Side-chain changes in a nanobody modelled against an N-acetyltransferase domain

The starting design is a 122-residue nanobody that sits with all three binding loops against its target, an N-acetyltransferase domain-containing protein from the Terrabacteria group. All structures here are models, and every gain, loss or tie in binding is computed rather than measured. Residues are numbered sequentially along each chain, not by an antibody scheme.

Target: MVTLRPMTEAEYQAFLEPSIREYAEDHVKDGEWSEEEALEKSRKEFYDLLPQGLETPNHYLFTIVNEEQQNVGMIWFMLHKRQGKLAAFIYDVKVDEPFRRRGYASQAFRELEHKVREFGGSKIALHVFGHNHGAIQLYTKLGYGVTNLHMAKDI

Starting nanobody: QVQLQESGGGSVQPGGSLTLSCAASGYTFIPPRTGWFRQAPGKENEGVAAITINSGRTTYADSVKGRFTISRDNAKDTVYLRMNSLKPEDTAIYYCASRVIYSIRRGSSTYWGQGTQVTVSS

Modelled complex:
Amino acid sequence: MVTLRPMTEAEYQAFLEPSIREYAEDHVKDGEWSEEEALEKSRKEFYDLLPQGLETPNHYLFTIVNEEQQNVGMIWFMLHKRQGKLAAFIYDVKVDEPFRRRGYASQAFRELEHKVREFGGSKIALHVFGHNHGAIQLYTKLGYGVTNLHMAKDI
Amino acid sequence: QVQLQESGGGSVQPGGSLTLSCAASGYTFIPPRTGWFRQAPGKENEGVAAITINSGRTTYADSVKGRFTISRDNAKDTVYLRMNSLKPEDTAIYYCASRVIYSIRRGSSTYWGQGTQVTVSS
């Protein structure tokens, strides 16, 4: 069983810079951003999401902690109210490589459901790429349903 | 499927005012940033103003500071551009655009509206 604990400032800083770099690199790979501008654009988008860091209203960055008190990963979600209903949207989930394939991701999502219910939320939404079959299988097992699909065919 | 619909364009005399609206529909997540862009005949597309949806932080092009105000109504999923003291050089097609981040792990898109004409006759 895992617990979700708010990130410390040190954990946040250790998360932030690598995440900014990776996000920038992915957009260069996709051809959306030039190498020259990518890092600045990525930093701007992270600042748009988290202008007050860990204190940004409605954003929650948690460290996933196992029963042995080890930090095994993180979850970042936002709470938002839409049409009178409170819902969570997940921006990032990561289980660190040494701890993968031990059920920690599944346990973390179950704990997230409890957290979101405690906030008064009734929905959790996320985005997953179609090629990420493992994540899709996990989310299906946890009871997530598909709301949107983007499909393409080369001809 | 995000859709953006602009409205509020039209013709005005120099010194006049218009308010543009950008209504969003069809998304299950909140875009972090929405902004207005414009394209005048023979010119490149220019960023005009932008607002972050979660914090309300705004930015403006130097050419419109003090004259234009961007605002949001999150309950209506609508962003507004109030344009005062309009000049002939403000004549353009105005587009709203929303930057959506699906995941910090390779998921983002920019959605564009169809545009609305603003004409300031000299």

CDR1 lies across the target's L49, M78, H80, R82 and F89, while CDR2 meets its D48 and H59. CDR3 places I101 and I104 among largely aromatic target residues and pairs R99 and R105 with acidic ones. Each step alters the baseline, the best design so far, which is replaced only when improved upon.

If I30G and R105S go ahead in step 1, the baseline is predicted to remain the better binder. The binder's I30 had rested on the target's M78 and H80, and its R105 had formed salt bridges with E22 and D92. With both side chains cut back, no reliable pose emerges, and their shares of the loss cannot be separated.

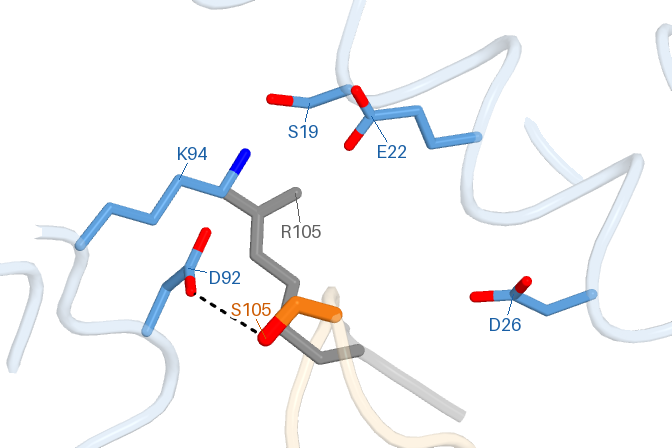
R105S near the target's E22, D92 and K94, with the old side chain gray, the new one orange and target residues blue. In every panel, a dashed line is a polar contact in that particular model; a bond that most other predictions lack is treated as absent in the text.

In step 2, the binder bearing Y27H is expected to stick about as well as the baseline. Tyrosine lies against the target's R82, whereas the smaller histidine only grazes it, so this contact seems to contribute little here. Tyrosine stays.

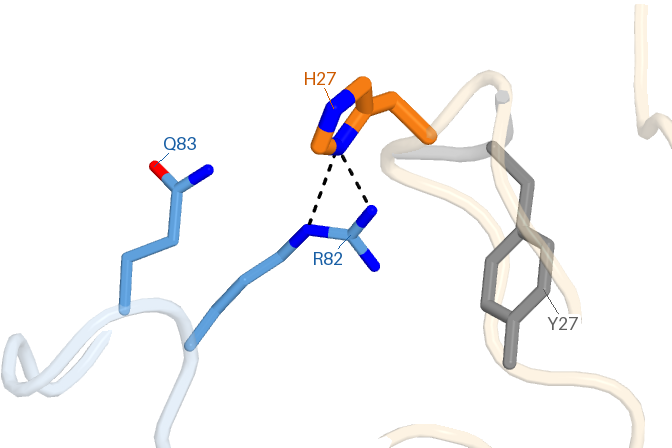
Y27H beside the target's R82 and Q83.

The predicted effect of I101M with S108H, step 3, is strongly detrimental. Isoleucine had fitted against the target's E45, L49 and Y91, and serine had hydrogen-bonded to its H27. The variant cannot be placed with confidence; either the flexible methionine or the bulkier histidine might be responsible.

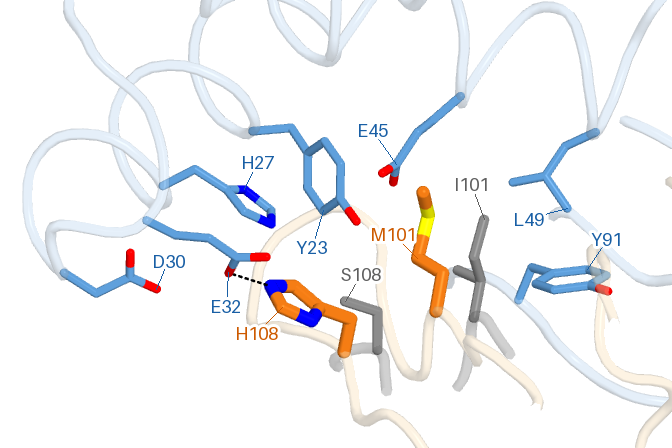
I101M and S108H with the target's H27, E45, L49 and Y91.

Step 4, R57T with R99Y, is best read as a large predicted downgrade. The binder's R57 had paired with the target's D48, and its R99 with the target's E32 and E45, besides hydrogen-bonding to H27. Removing two positive charges from an acidic surface plausibly explains why no dependable pose is found.

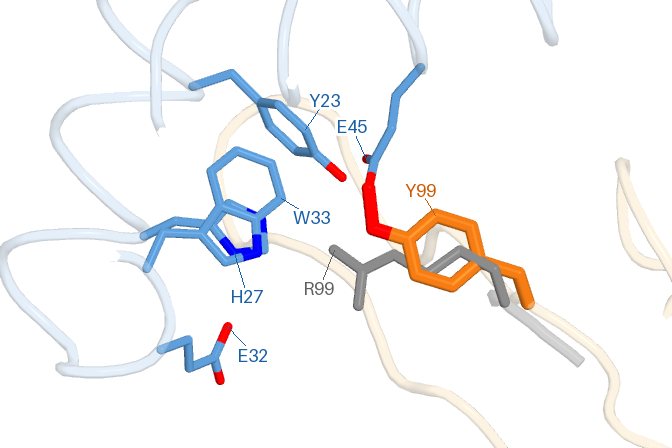
R99Y near the target's H27, E32 and E45.

With S55R and R99K in step 5, the baseline is modelled as much the better binder. The serine had only brushed the target's P51, and the new placement is uncertain. Lysine keeps the charge at position 99 but lacks arginine's branched hydrogen-bonding group. That may matter, though the large new residue at 55 could equally be the cause.

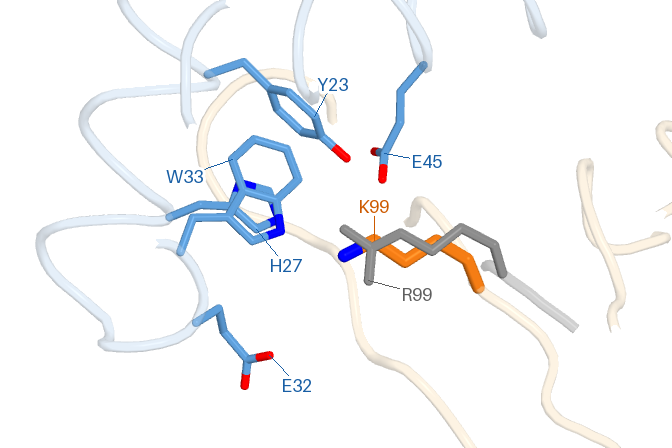
R99K near the target's H27, E32 and E45.

Carrying I30L in step 6, the binder is predicted to hold about as well as before. Leucine keeps the contact with the target's M78 but leaves H80, while the backbone of the binder's Y27 gains a hydrogen bond to R82. Either hydrophobic shape appears acceptable, and isoleucine is retained.

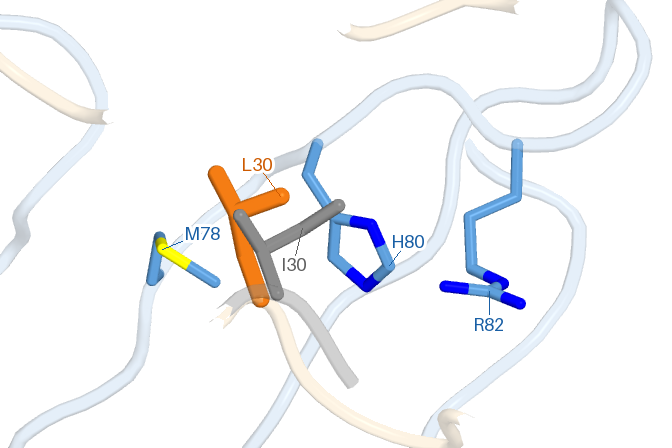
I30L beside the target's M78, H80 and R82.

In step 7, the computed effect of R105Y is unfavorable. Tyrosine cannot reproduce the salt bridges to the target's E22 and D92, and the pose becomes doubtful. Bulk alone seems no substitute for charge, even with the target's positive K94 nearby.

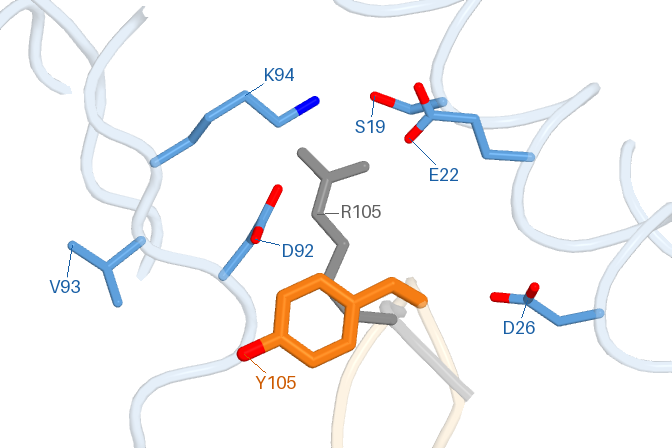
R105Y among the target's E22, D92 and K94.

Y102G, step 8, amounts to a severe predicted downgrade. The tyrosine ring had leaned on the target's H127, and without it no convincing pose remains. Glycine may both forfeit that contact and loosen CDR3.

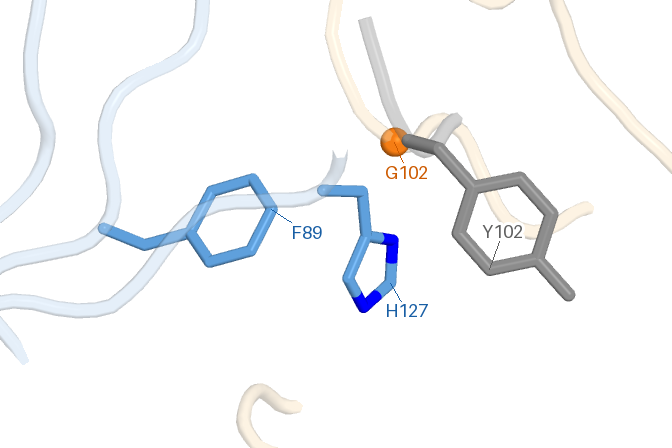
Y102G with the target's F89 and H127.

If P32L is made in step 9, the baseline is predicted to be far outperformed. Proline touched only the target's L49, whereas leucine also reaches E45 and D48, and the binder's F29 picks up the target's L126. The longer side chain probably covers more of this helix, including the carbon stems of its acidic residues. This design becomes the baseline.

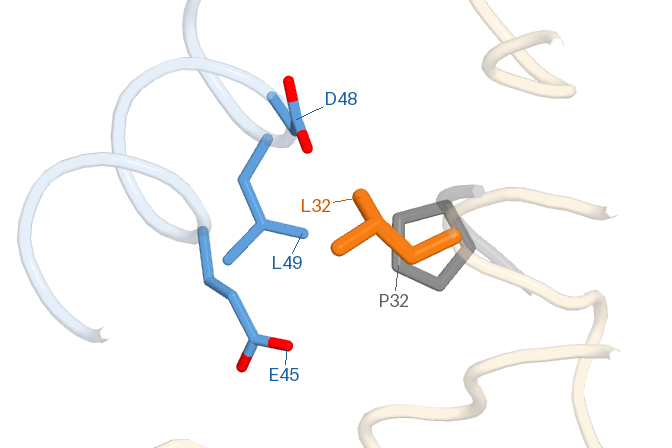
P32L against the target's E45, D48 and L49.

The binder with I101V and S109F, step 10, is expected to stick less well than the new baseline. Valine keeps the target's Y91 but loses E45 and L49, and the binder's R57 trades its salt bridge with D48 for a hydrogen bond to Y47. Neither residue at 109 touches the target steadily, so the shortened 101 is the likelier cause, though it is not isolated.

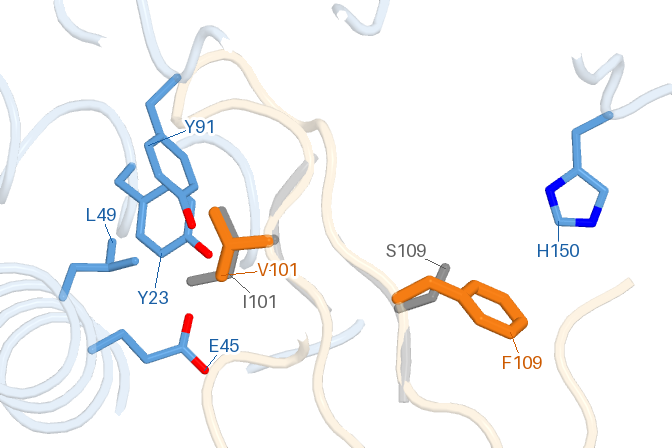
I101V and S109F with the target's E45, L49, Y91 and H150.

Together, N54F and I104P in step 11 have a detrimental modelled effect. Phenylalanine exchanges a hydrogen bond to the backbone of the target's P57 for contacts with L49 and H59. Proline gives up the target's F15, Y23 and D92 and, having no amide hydrogen, cannot donate a backbone hydrogen bond. The backbone link to the target's Y91 disappears, although either change could contribute to the loss.

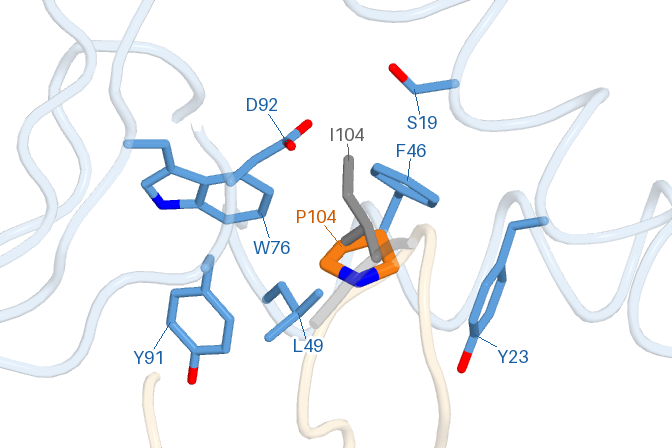
I104P among the target's F46, W76, Y91 and D92.

Step 12, T52I with I101L, counts as a predicted downgrade. Position 52 still rests on the target's D48, but leucine at 101 exchanges E45 and Y91 for Y23, and the binder's F29, R57 and I104 each shed a contact. Isoleucine's branching may suit 101 better, but the paired change leaves this open.

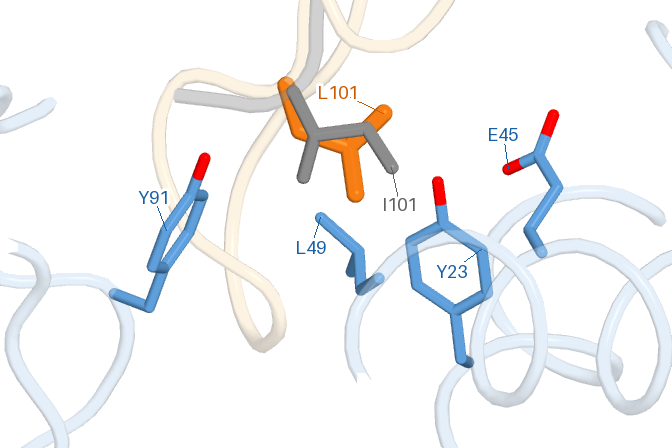
I101L with the target's Y23, E45, L49 and Y91.

Should R105S be made alone, as in step 13, the baseline is expected to stay ahead. Serine merely skims the target's D26, and the salt bridges with E22 and D92 vanish. Taken with the tyrosine variant, this suggests that the acidic patch rewards a positive charge.

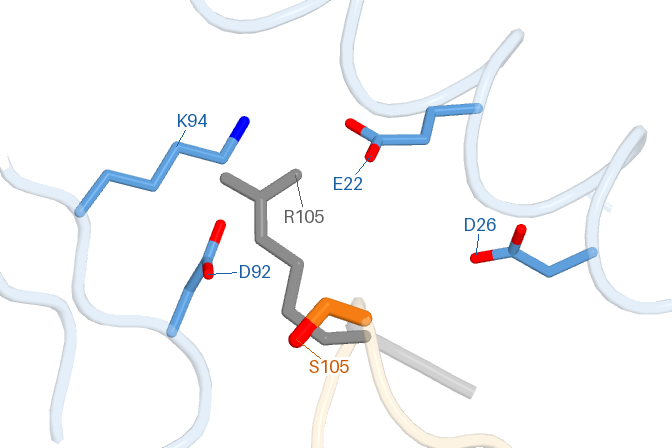
R105S near the target's E22, D26 and D92.

In step 14, the N54Q binder is modelled as sticking about as well as the baseline. Glutamine stays on the target's M78 but drops the hydrogen bond to the P57 backbone, which therefore looks dispensable. The change is not kept.

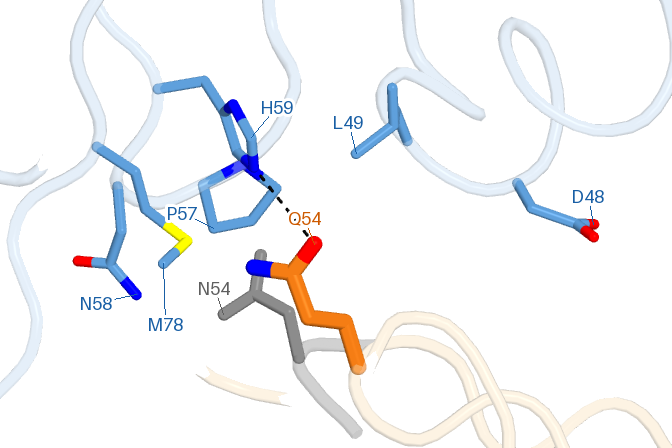
N54Q beside the target's P57, H59 and M78.

The predicted effect of S55P, step 15, is roughly neutral. Proline settles against the target's P51, which serine scarcely reached, and the binder's I30 gains the target's R82. These additions bring no clear benefit, and serine remains.

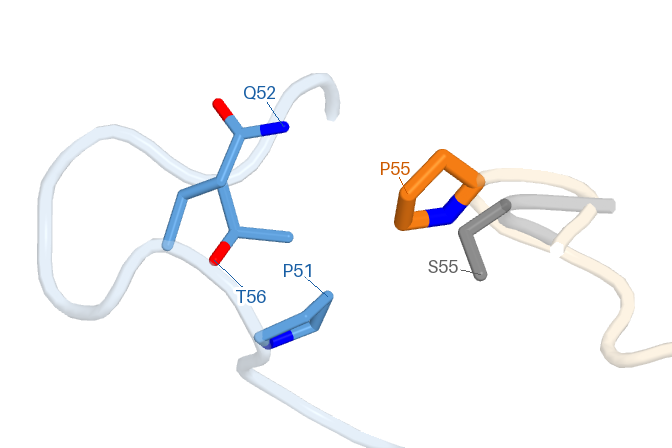
S55P near the target's P51, Q52 and T56.

Step 16, S103I with G107S, can be regarded as a predicted upgrade. In place of serine's hydrogen bond to the target's Y91 backbone, isoleucine nestles among Y23, F46, L49, W76, Y91 and D92, while position 107 makes only glancing contacts. The pose shifts, bringing the binder's Y27 onto the target's A87 and K123 and breaking the salt bridge from its R33 to D48. Filling the aromatic pocket is the likely gain, though neither change is tested alone. Both enter the baseline.

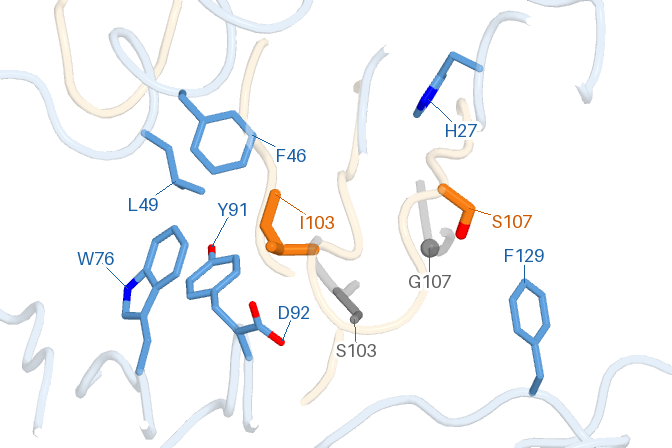
S103I and G107S with the target's F46, W76, Y91 and F129.

If S107F and S108H are added in step 17, the baseline is predicted to bind far better than the variant. Phenylalanine goes beyond serine's light touch to press on the target's H127 and F129, and histidine preserves the hydrogen bond to H27. Yet the binder's Y27 leaves A87 and K123, and its T28 loses a backbone hydrogen bond to H127. Added bulk in CDR3 may be unseating CDR1.

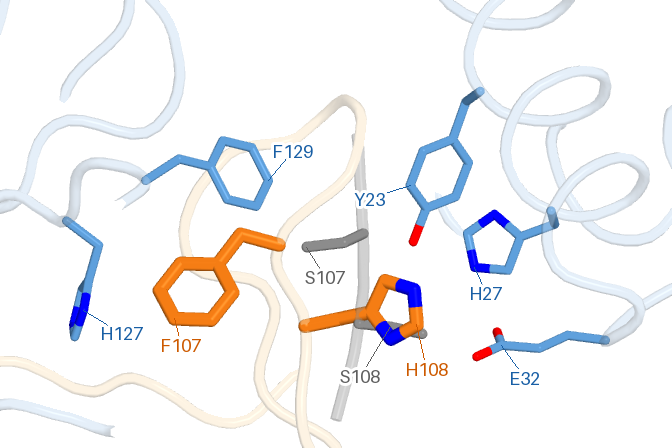
S107F and S108H near the target's H27, H127 and F129.

With R57K and S108D in step 18, the binder is expected to stick far less well. Lysine makes no lasting contact where arginine had paired with the target's D48. Aspartate still hydrogen-bonds to the target's H27, but brings negative charge toward an acidic surface. Either could account for the loss.

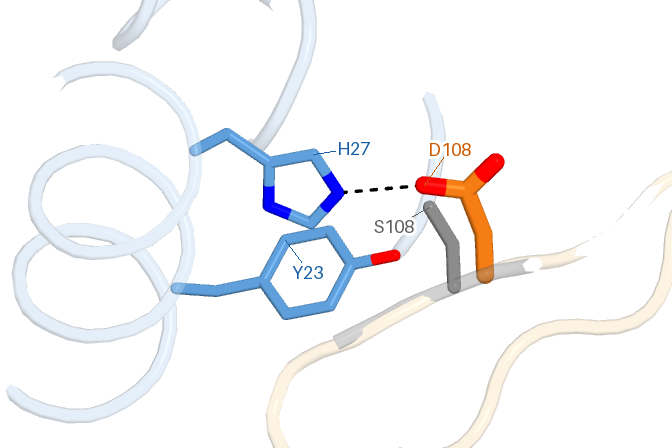
S108D beside the target's Y23 and H27.

The best design thus carries P32L, S103I and G107S. It has a confidently modelled interface and is predicted to bind far better than the start.

Best design: QVQLQESGGGSVQPGGSLTLSCAASGYTFIPLRTGWFRQAPGKENEGVAAITINSGRTTYADSVKGRFTISRDNAKDTVYLRMNSLKPEDTAIYYCASRVIYIIRRSSSTYWGQGTQVTVSS

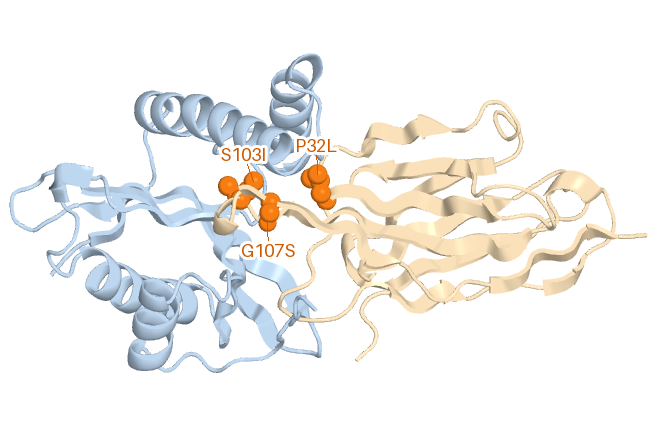
The whole final complex, with the target pale blue, the binder pale orange and side chains that differ from the start as orange spheres.

For this target, the predictions favor a hydrophobic core flanked by arginines. The binder's L32 covers the target's E45, D48 and L49, and its I103 fills the pocket lined by Y23, F46, W76 and Y91. Alongside, they favor keeping isoleucine at 101, tyrosine at 102 against the target's H127, and a residue at 104 able to hydrogen-bond to the Y91 backbone. The binder's R57 and R99 pair with the target's D48 and E45. Its R105 is favored over serine or tyrosine in the earlier pose, but in the best design it lies along the target's H127 to F129, while R106 engages E22 and D26.

Binder positions 27, 30, 54 and 55 tolerated the single substitutions tried, without predicted gain. The predictions disfavor glycine at 102 and, on evidence from paired changes only, proline at 104, replacement of R57 or R99 even by lysine, and bulky or acidic residues in place of the serines at 107 and 108.